The binder covers a mostly helical surface of YaaA, an S4 domain-containing protein from Paenibacillus. Lysines and an arginine share this surface with nonpolar side chains and exposed backbone.

Target: MKKILIHSGYIKLDQFLKLSDCVSTGGMAKALLQEGHVLVNGEMEERRGRKLYPGDQVEVKDEGVFEVEGGGVKE

Starting antibody Fv: VH: EVQLVQSGAEVKKPGSSVKVSCKASGYTSTDPTMHWVRQAPGQGLEWIGEIMVDWDHPKYNQKFKDRATLTVDKSTSTAYMELSSLRSEDTAVYYCARHVEYEDGEVEQVWGQGTLVTVSS VL: DIQMTQSPSSVSASVGDRVTITCKASQSISIMLAWYQQKPGKSPKLLIMKANTLLSGVPSRFSDSGSGTDFTLTISSLQPEDFATYFCQQHASIPFTFGGGTKVEIK

Co-folded model of the target and the binder:
Amino acid sequence: MKKILIHSGYIKLDQFLKLSDCVSTGGMAKALLQEGHVLVNGEMEERRGRKLYPGDQVEVKDEGVFEVEGGGVKE
Amino acid sequence: EVQLVQSGAEVKKPGSSVKVSCKASGYTSTDPTMHWVRQAPGQGLEWIGEIMVDWDHPKYNQKFKDRATLTVDKSTSTAYMELSSLRSEDTAVYYCARHVEYEDGEVEQVWGQGTLVTVSS
Amino acid sequence: DIQMTQSPSSVSASVGDRVTITCKASQSISIMLAWYQQKPGKSPKLLIMKANTLLSGVPSRFSDSGSGTDFTLTISSLQPEDFATYFCQQHASIPFTFGGGTKVEIK
């Protein structure tokens, strides 16, 4: 399981997939989501704008499991 | 509302480097991506790379990976593209473009005015 | 890299004409195709971010179609402000390659 540090209170799921290098583009993120290849906390997620908070876990088919890790809220 | 203002034209010698700035002004949204694209005189568009501004995470066209560096300075709302080991075929107008996708599916994209970089002996 | 083949390279047309521009990808890009307009001396402007979806504020005379590898942009009734060069771009995988462009000129 890989931990991905974020610098804000949350990150949108499509941005998280790009940040974790699971996809190269937002369009590829949308495709993965629509095909049911992404689970958030064990449940299928299709929304690219799903907000992820520290402690949330994202499972991506053929890529593994990633955890959102908090670095603090920027002011 | 958002405007991107790029640094001025530059004339460079082969083998040198150039660093083009792109300053954002006005309202800014969360999760912007800054793209860099160039256009040689009279020619089409070529994608250099992008950077996820809030995450300082660049991705590059493999063609430029060893020579291009994309950075951001969030305190000044300025993105930078540096290209090293310049050659004559790098002569082009260099554009920055800010891309944002909102939760509701709306897209906002704004382009800078372009920066002419001329590489000549 | 995904090659984008755009045709025609130019078209000469009059105000009110219908103009169709085609773009073909060397492999499937699903609906991940964007269309840009660029006027002389200006930066490109995004018209369509993904196939079959016009951006807000883009005139309804612009439409596109396609999925997979074959895409078209249609201007149903050309206006004076539409004389420009149009580019397709795939955004399915990096590098996000552009078509060669189509210059729409006054006949």

Numbering is sequential along each chain, not by an antibody scheme. The complexes here are modeled, and every binding outcome is a prediction drawn from them rather than a measurement. Each mutant is built on and compared with the running best, initially the starting Fv.

## Mutant 1: heavy-chain 52

Heavy-chain Met52→Lys replaces a CDR-H2 residue lying against target Gln15, Lys18 and Leu19. Predicted affinity decreases. No reliable pose emerges, but a positive charge probably suits neither the leucine nor the neighboring lysine.

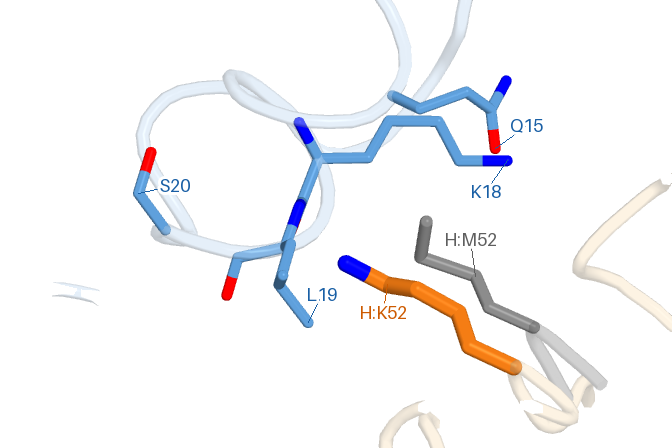
Heavy-chain Met52→Lys overlaid on the earlier pose, with the old side chain gray, the new one orange, and target Gln15, Lys18 and Leu19 blue. The close-ups each come from a single predicted structure, whose polar contacts are dashed; the text follows the consensus of the predictions, so the two can differ.

## Mutant 2: heavy-chain 102

Heavy-chain Tyr102→Arg changes a CDR-H3 residue with no persistent target contact. The swap is predicted to destabilize the complex. The pose is uncertain, and contacts don't explain the result.

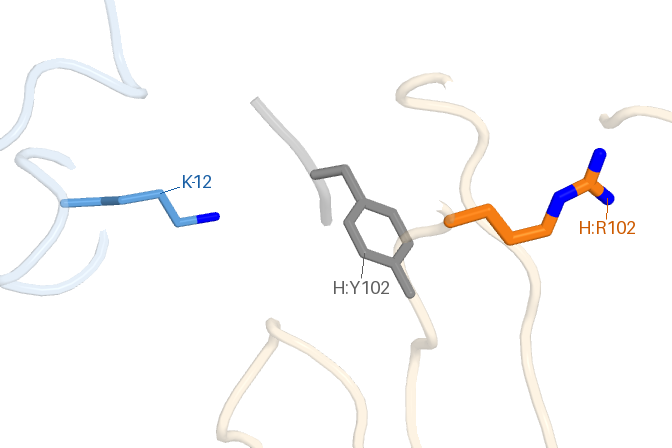
Heavy-chain Tyr102→Arg overlaid on the earlier pose, near target Lys12.

## Mutant 3: heavy-chain 55, light-chain 96

Heavy-chain Trp55→Thr comes with light-chain Phe96→His. The CDR-H2 tryptophan covers target Ile6, His7, Ile11 and Leu19, while the CDR-L3 phenylalanine meets target Thr25. Predicted affinity falls. With no dependable pose, lost nonpolar packing is a reasonable guess, though neither swap is isolated.

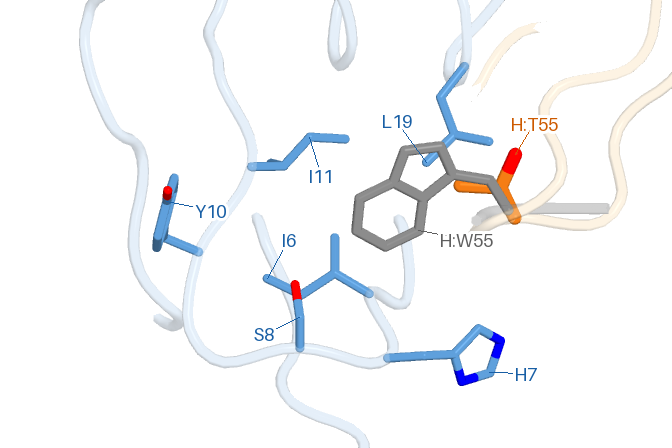
Heavy-chain Trp55→Thr overlaid on the earlier pose, with target Ile6, Ile11 and Leu19.

## Mutant 4: heavy-chain 59, light-chain 94

The swaps are heavy-chain Lys59→Ile and light-chain Ile94→Met. The CDR-H2 lysine hydrogen-bonds to the backbone of target Lys18, Val23 and Ser24, and the CDR-L3 isoleucine rests on that serine. Together they are predicted to destabilize the complex. The geometry is unresolved, but an isoleucine side chain cannot donate those hydrogen bonds.

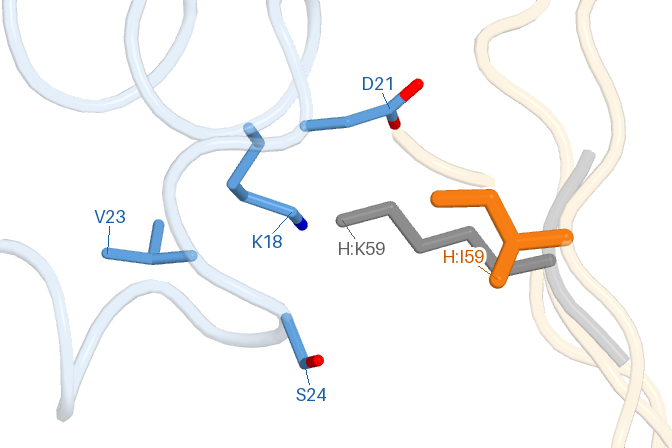
Heavy-chain Lys59→Ile overlaid on the earlier pose, with target Lys18, Val23 and Ser24.

## Mutant 5: CDR-H2 and CDR-L3

Heavy-chain Trp55→Tyr and His57→Tyr join light-chain Ile94→Thr. The tryptophan covers the target's Ile6/Ile11/Leu19 patch, the histidine touches target Leu19 and hydrogen-bonds to Asp21, and the light-chain isoleucine meets target Ser24. Predicted affinity decreases. No trustworthy pose shows why, though keeping the heavy-chain positions aromatic seems insufficient.

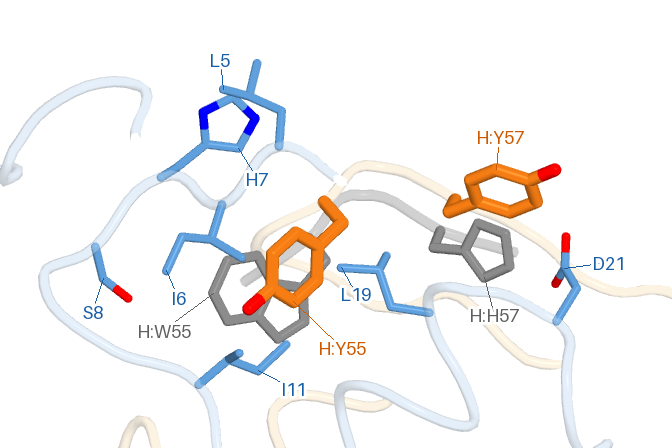
Heavy-chain Trp55→Tyr and His57→Tyr overlaid on the earlier pose, with target Ile6, Leu19 and Asp21.

## Mutant 6: heavy-chain 59

Heavy-chain Lys59→Gly changes only the residue bonded to the backbone of target Lys18, Val23 and Ser24. This is predicted to destabilize the complex. Although the pose is unsettled, the result suggests that the lysine's bonds matter; glycine may also loosen the local backbone.

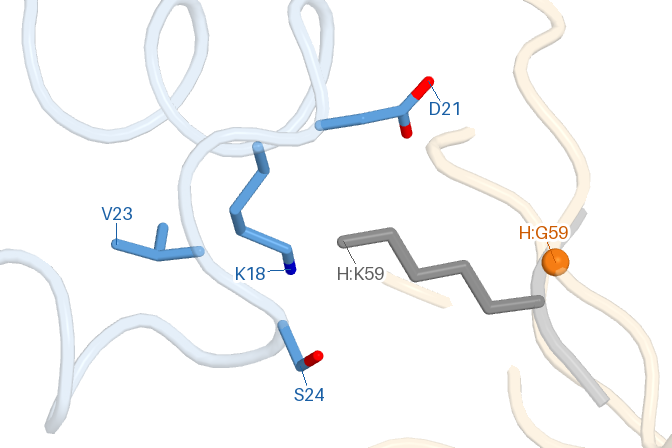
Heavy-chain Lys59→Gly beside target Lys18, Asp21, Val23 and Ser24.

## Mutant 7: heavy-chain 101

Heavy-chain Glu101→Tyr replaces a CDR-H3 acid that lies against target Arg48 in a salt bridge. Predicted affinity drops. The tyrosine cannot be placed reliably, but losing the charge pair is the likely cause.

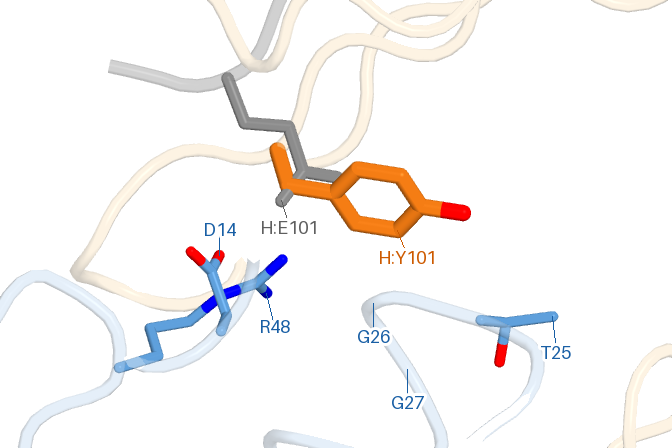
Heavy-chain Glu101→Tyr near target Gly26, Gly27 and Arg48.

## Mutant 8: heavy-chain 31

Heavy-chain Asp31→Asn neutralizes a CDR-H1 residue that touches target Gln15 and salt-bridges to Lys12. Predicted affinity increases, making this the running best. The asparagine keeps only the Gln15 contact. Heavy-chain Glu103 now pairs with target Lys12, so the CDR-H1 acid may have been dispensable.

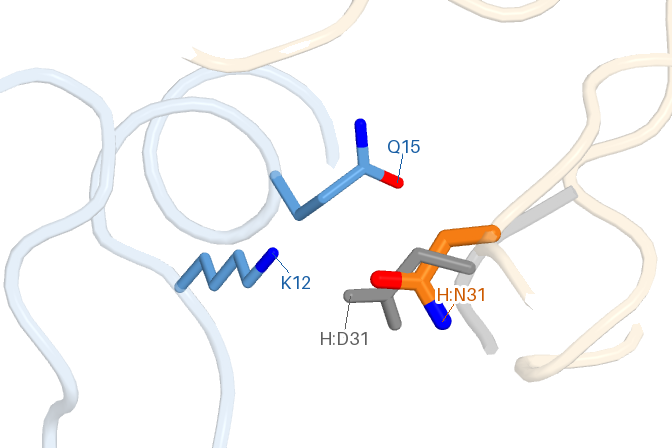
Heavy-chain Asp31→Asn beside target Lys12 and Gln15.

## Mutant 9: CDR-H1, CDR-L1 and CDR-L3

Heavy-chain Asn31→Thr accompanies light-chain Met32→Leu and Ile94→Gln. On the target, the asparagine meets Gln15, the CDR-L1 methionine lies over Gly27 and Met28, and the isoleucine grazes Ser24. The combination is predicted to destabilize the complex. Threonine and glutamine make much the same contacts as before, but leucine only brushes Gly27 and Met28, so looser packing there may contribute.

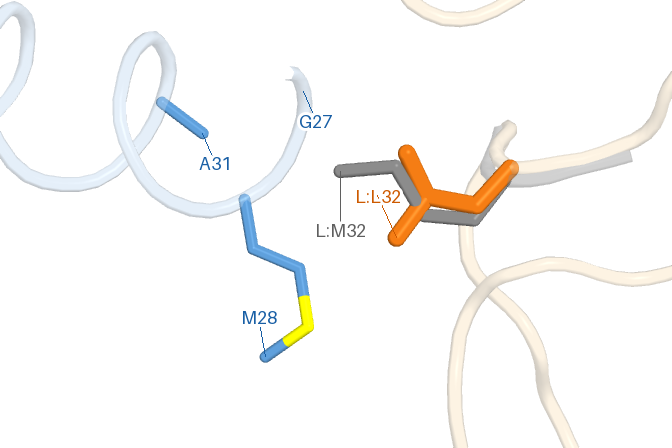
Light-chain Met32→Leu with target Gly27, Met28 and Ala31.

## Mutant 10: heavy-chain 52

Heavy-chain Met52→Thr revisits the contact with target Gln15, Lys18 and Leu19. Predicted affinity decreases sharply, and no convincing pose is found. Since lysine also fares poorly, the site probably wants both length and nonpolar character.

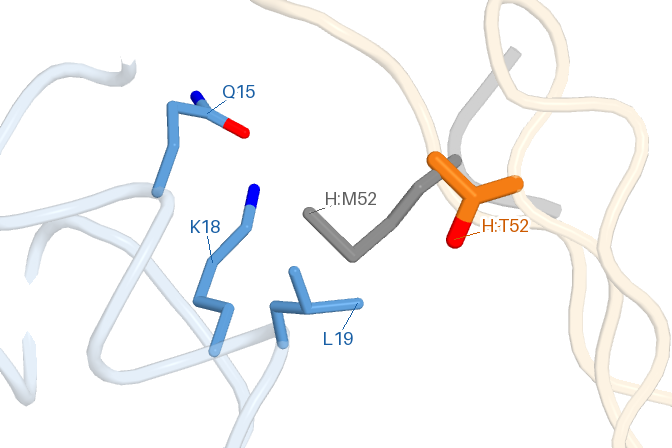
Heavy-chain Met52→Thr with target Gln15, Lys18 and Leu19.

## Mutant 11: CDR-H1, CDR-H3 and CDR-L3

Heavy-chain Asn31→Asp and Glu103→Ala come with light-chain Phe96→Tyr. On the target, the asparagine touches Gln15, the glutamate pairs with Lys12 and contacts Gly49, and the phenylalanine covers Ser24 and Thr25. The set is predicted to destabilize the complex greatly. The pose is uncertain; undoing mutant 8, deleting a salt bridge and adding a hydroxyl could each contribute.

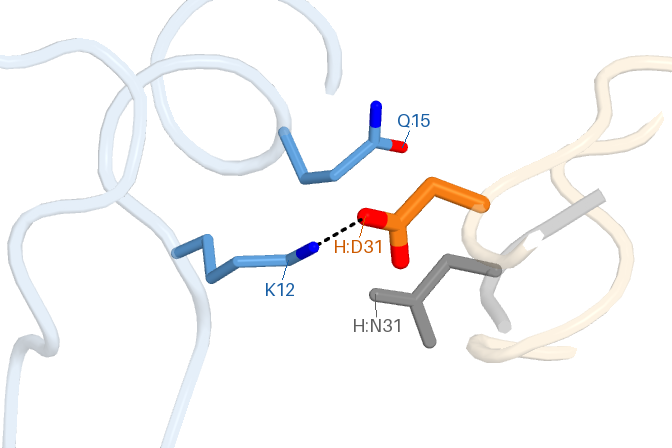
Heavy-chain Asn31→Asp near target Lys12 and Gln15.

## Mutant 12: heavy-chain 101 and 103

Heavy-chain Glu101→Asp and Glu103→Asp shorten two CDR-H3 acids. The first pairs with target Arg48, touches Gly26 and hydrogen-bonds to the Gly27 backbone; the second pairs with target Lys12 and touches Gly49. Predicted affinity rises, and both swaps carry forward. The salt bridges survive while the glycine contacts disappear. Shorter side chains may give up less freedom when they pair.

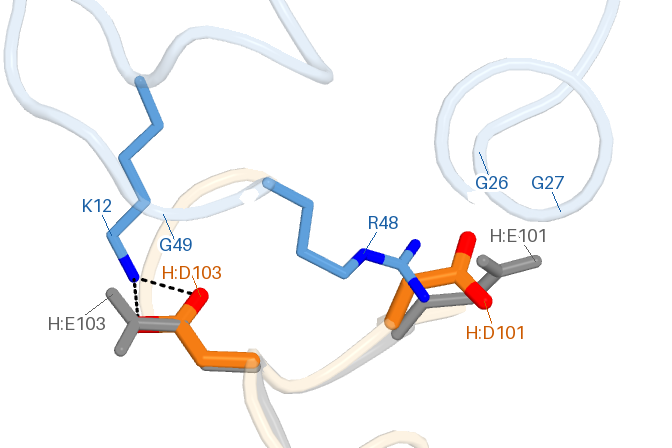
Heavy-chain Glu101→Asp and Glu103→Asp with target Lys12 and Arg48.

## Mutant 13: heavy-chain 33 and 55

The heavy-chain swaps are Thr33→Ile and Trp55→Tyr. The CDR-H1 threonine hydrogen-bonds to target Lys18, and the tryptophan now spans target Ile6, Ile11, Gln15 and Leu19. Predicted affinity falls steeply. Isoleucine merely skims Gln15 and Lys18, and tyrosine reaches only Ile11 and Leu19. The missing hydrogen bond and reduced coverage are both plausible causes.

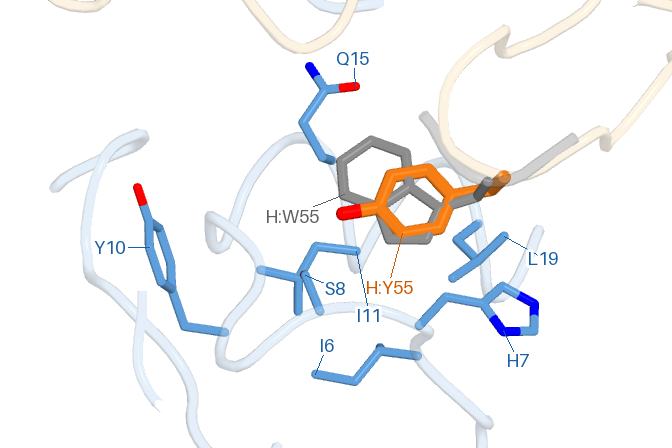
Heavy-chain Trp55→Tyr with target Ile6, Ile11, Gln15 and Leu19.

## Mutant 14: heavy-chain 30, 31 and 59

Heavy-chain Thr30→Tyr, Asn31→Thr and Lys59→Tyr arrive together. The old threonine grazes target Lys12, the asparagine meets target Gln15, and the lysine bonds to the target's Lys18 backbone and pairs with Asp21. Strong destabilization of the complex is predicted. No clear pose apportions blame, though the result fits the earlier replacements of this lysine.

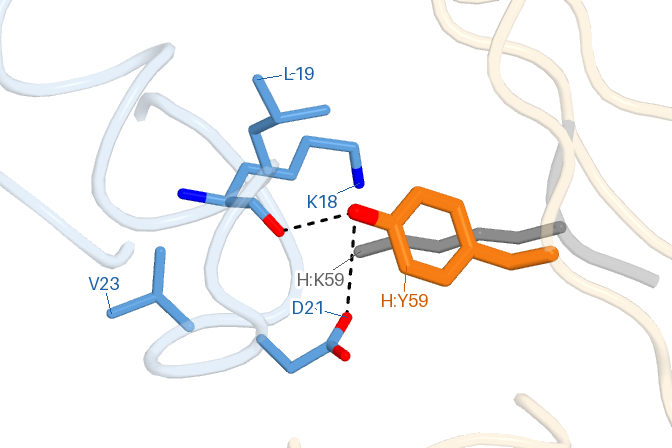
Heavy-chain Lys59→Tyr near target Lys18, Leu19 and Asp21.

## Mutant 15: light-chain 92

Light-chain Ala92→Val enlarges a CDR-L3 residue in faint contact with target Ser24 and Met28. The swap is predicted to stabilize the complex and joins the running best. Valine sits against Met28, probably burying more of its nonpolar surface.

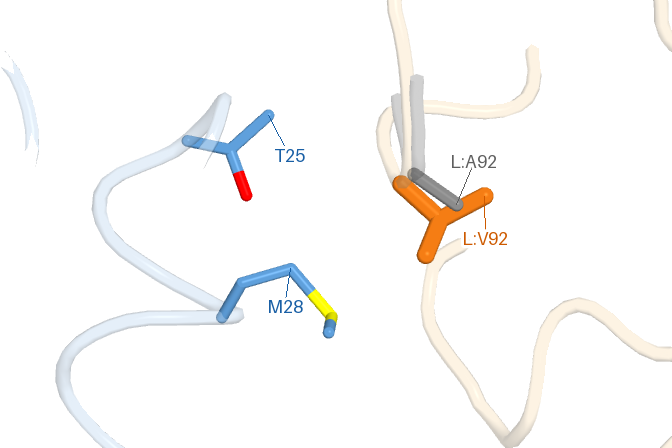
Light-chain Ala92→Val beside target Thr25 and Met28.

## Mutant 16: CDR-H3, CDR-L1 and CDR-L3

Heavy-chain Gly105→Asp accompanies light-chain Met32→Phe and Val92→Phe. On the target, the glycine hardly reaches Arg48, the methionine covers Gly27 and Met28, and the valine meets Met28. Predicted affinity increases, and all three swaps are kept.

The aspartate lies against target Lys30 and salt-bridges to it and Arg48. Both phenylalanines contact target Met28, and light-chain Phe92 adds a backbone hydrogen bond to target Ser24. These gains apparently outweigh losses at target Thr25, namely the backbone hydrogen bond of light-chain His91 and the packing of light-chain Phe96. No single swap can take the credit.

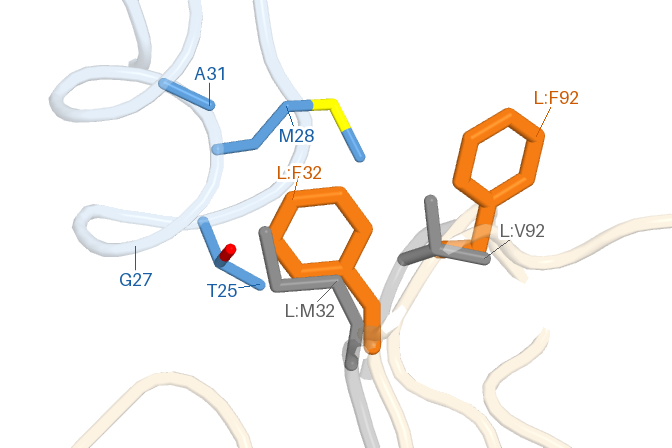
Light-chain Met32→Phe and Val92→Phe with target Thr25, Gly27, Met28 and Ala31.

## What the predictions favor

Mutant 16 is the overall best, with predicted affinity far above the start and a confidently modeled interface. It carries heavy-chain Asn31, Asp101, Asp103 and Asp105, plus light-chain Phe32 and Phe92.

Final Fv: VH: EVQLVQSGAEVKKPGSSVKVSCKASGYTSTNPTMHWVRQAPGQGLEWIGEIMVDWDHPKYNQKFKDRATLTVDKSTSTAYMELSSLRSEDTAVYYCARHVDYDDDEVEQVWGQGTLVTVSS VL: DIQMTQSPSSVSASVGDRVTITCKASQSISIFLAWYQQKPGKSPKLLIMKANTLLSGVPSRFSDSGSGTDFTLTISSLQPEDFATYFCQQHFSIPFTFGGGTKVEIK

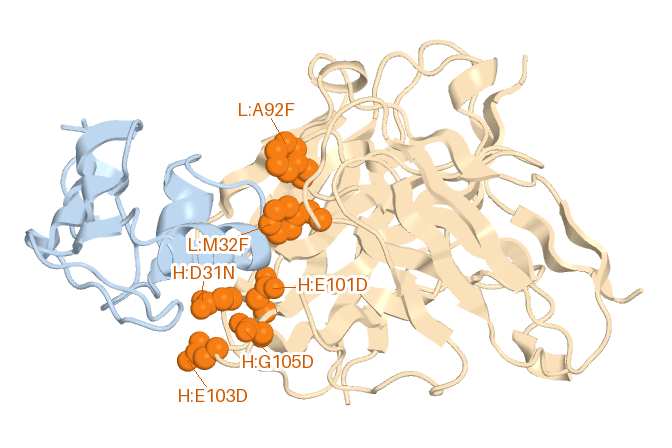
The final complex, with the target pale blue, the binder pale orange and side chains differing from the start as orange spheres.

The predictions favor large nonpolar side chains around target Leu19: heavy-chain Met52, and Trp55 extending to target Ile6 and Ile11. Nearby, they favor keeping heavy-chain Thr33 and Lys59 as hydrogen-bond partners for target Lys18, with neutral heavy-chain Asn31 against target Gln15. Short acids at heavy-chain 101, 103 and 105 complement target Arg48, Lys12 and Lys30, while nonpolar bulk at light-chain 32 and 92 suits target Met28.

Avoid a positive charge or a short polar side chain at heavy-chain 52, and avoid removing heavy-chain Lys59 or the acid at 101. Arginine at heavy-chain 102 is also disfavored. Shrinking heavy-chain Trp55 looks costly too, although that evidence comes only from combined swaps.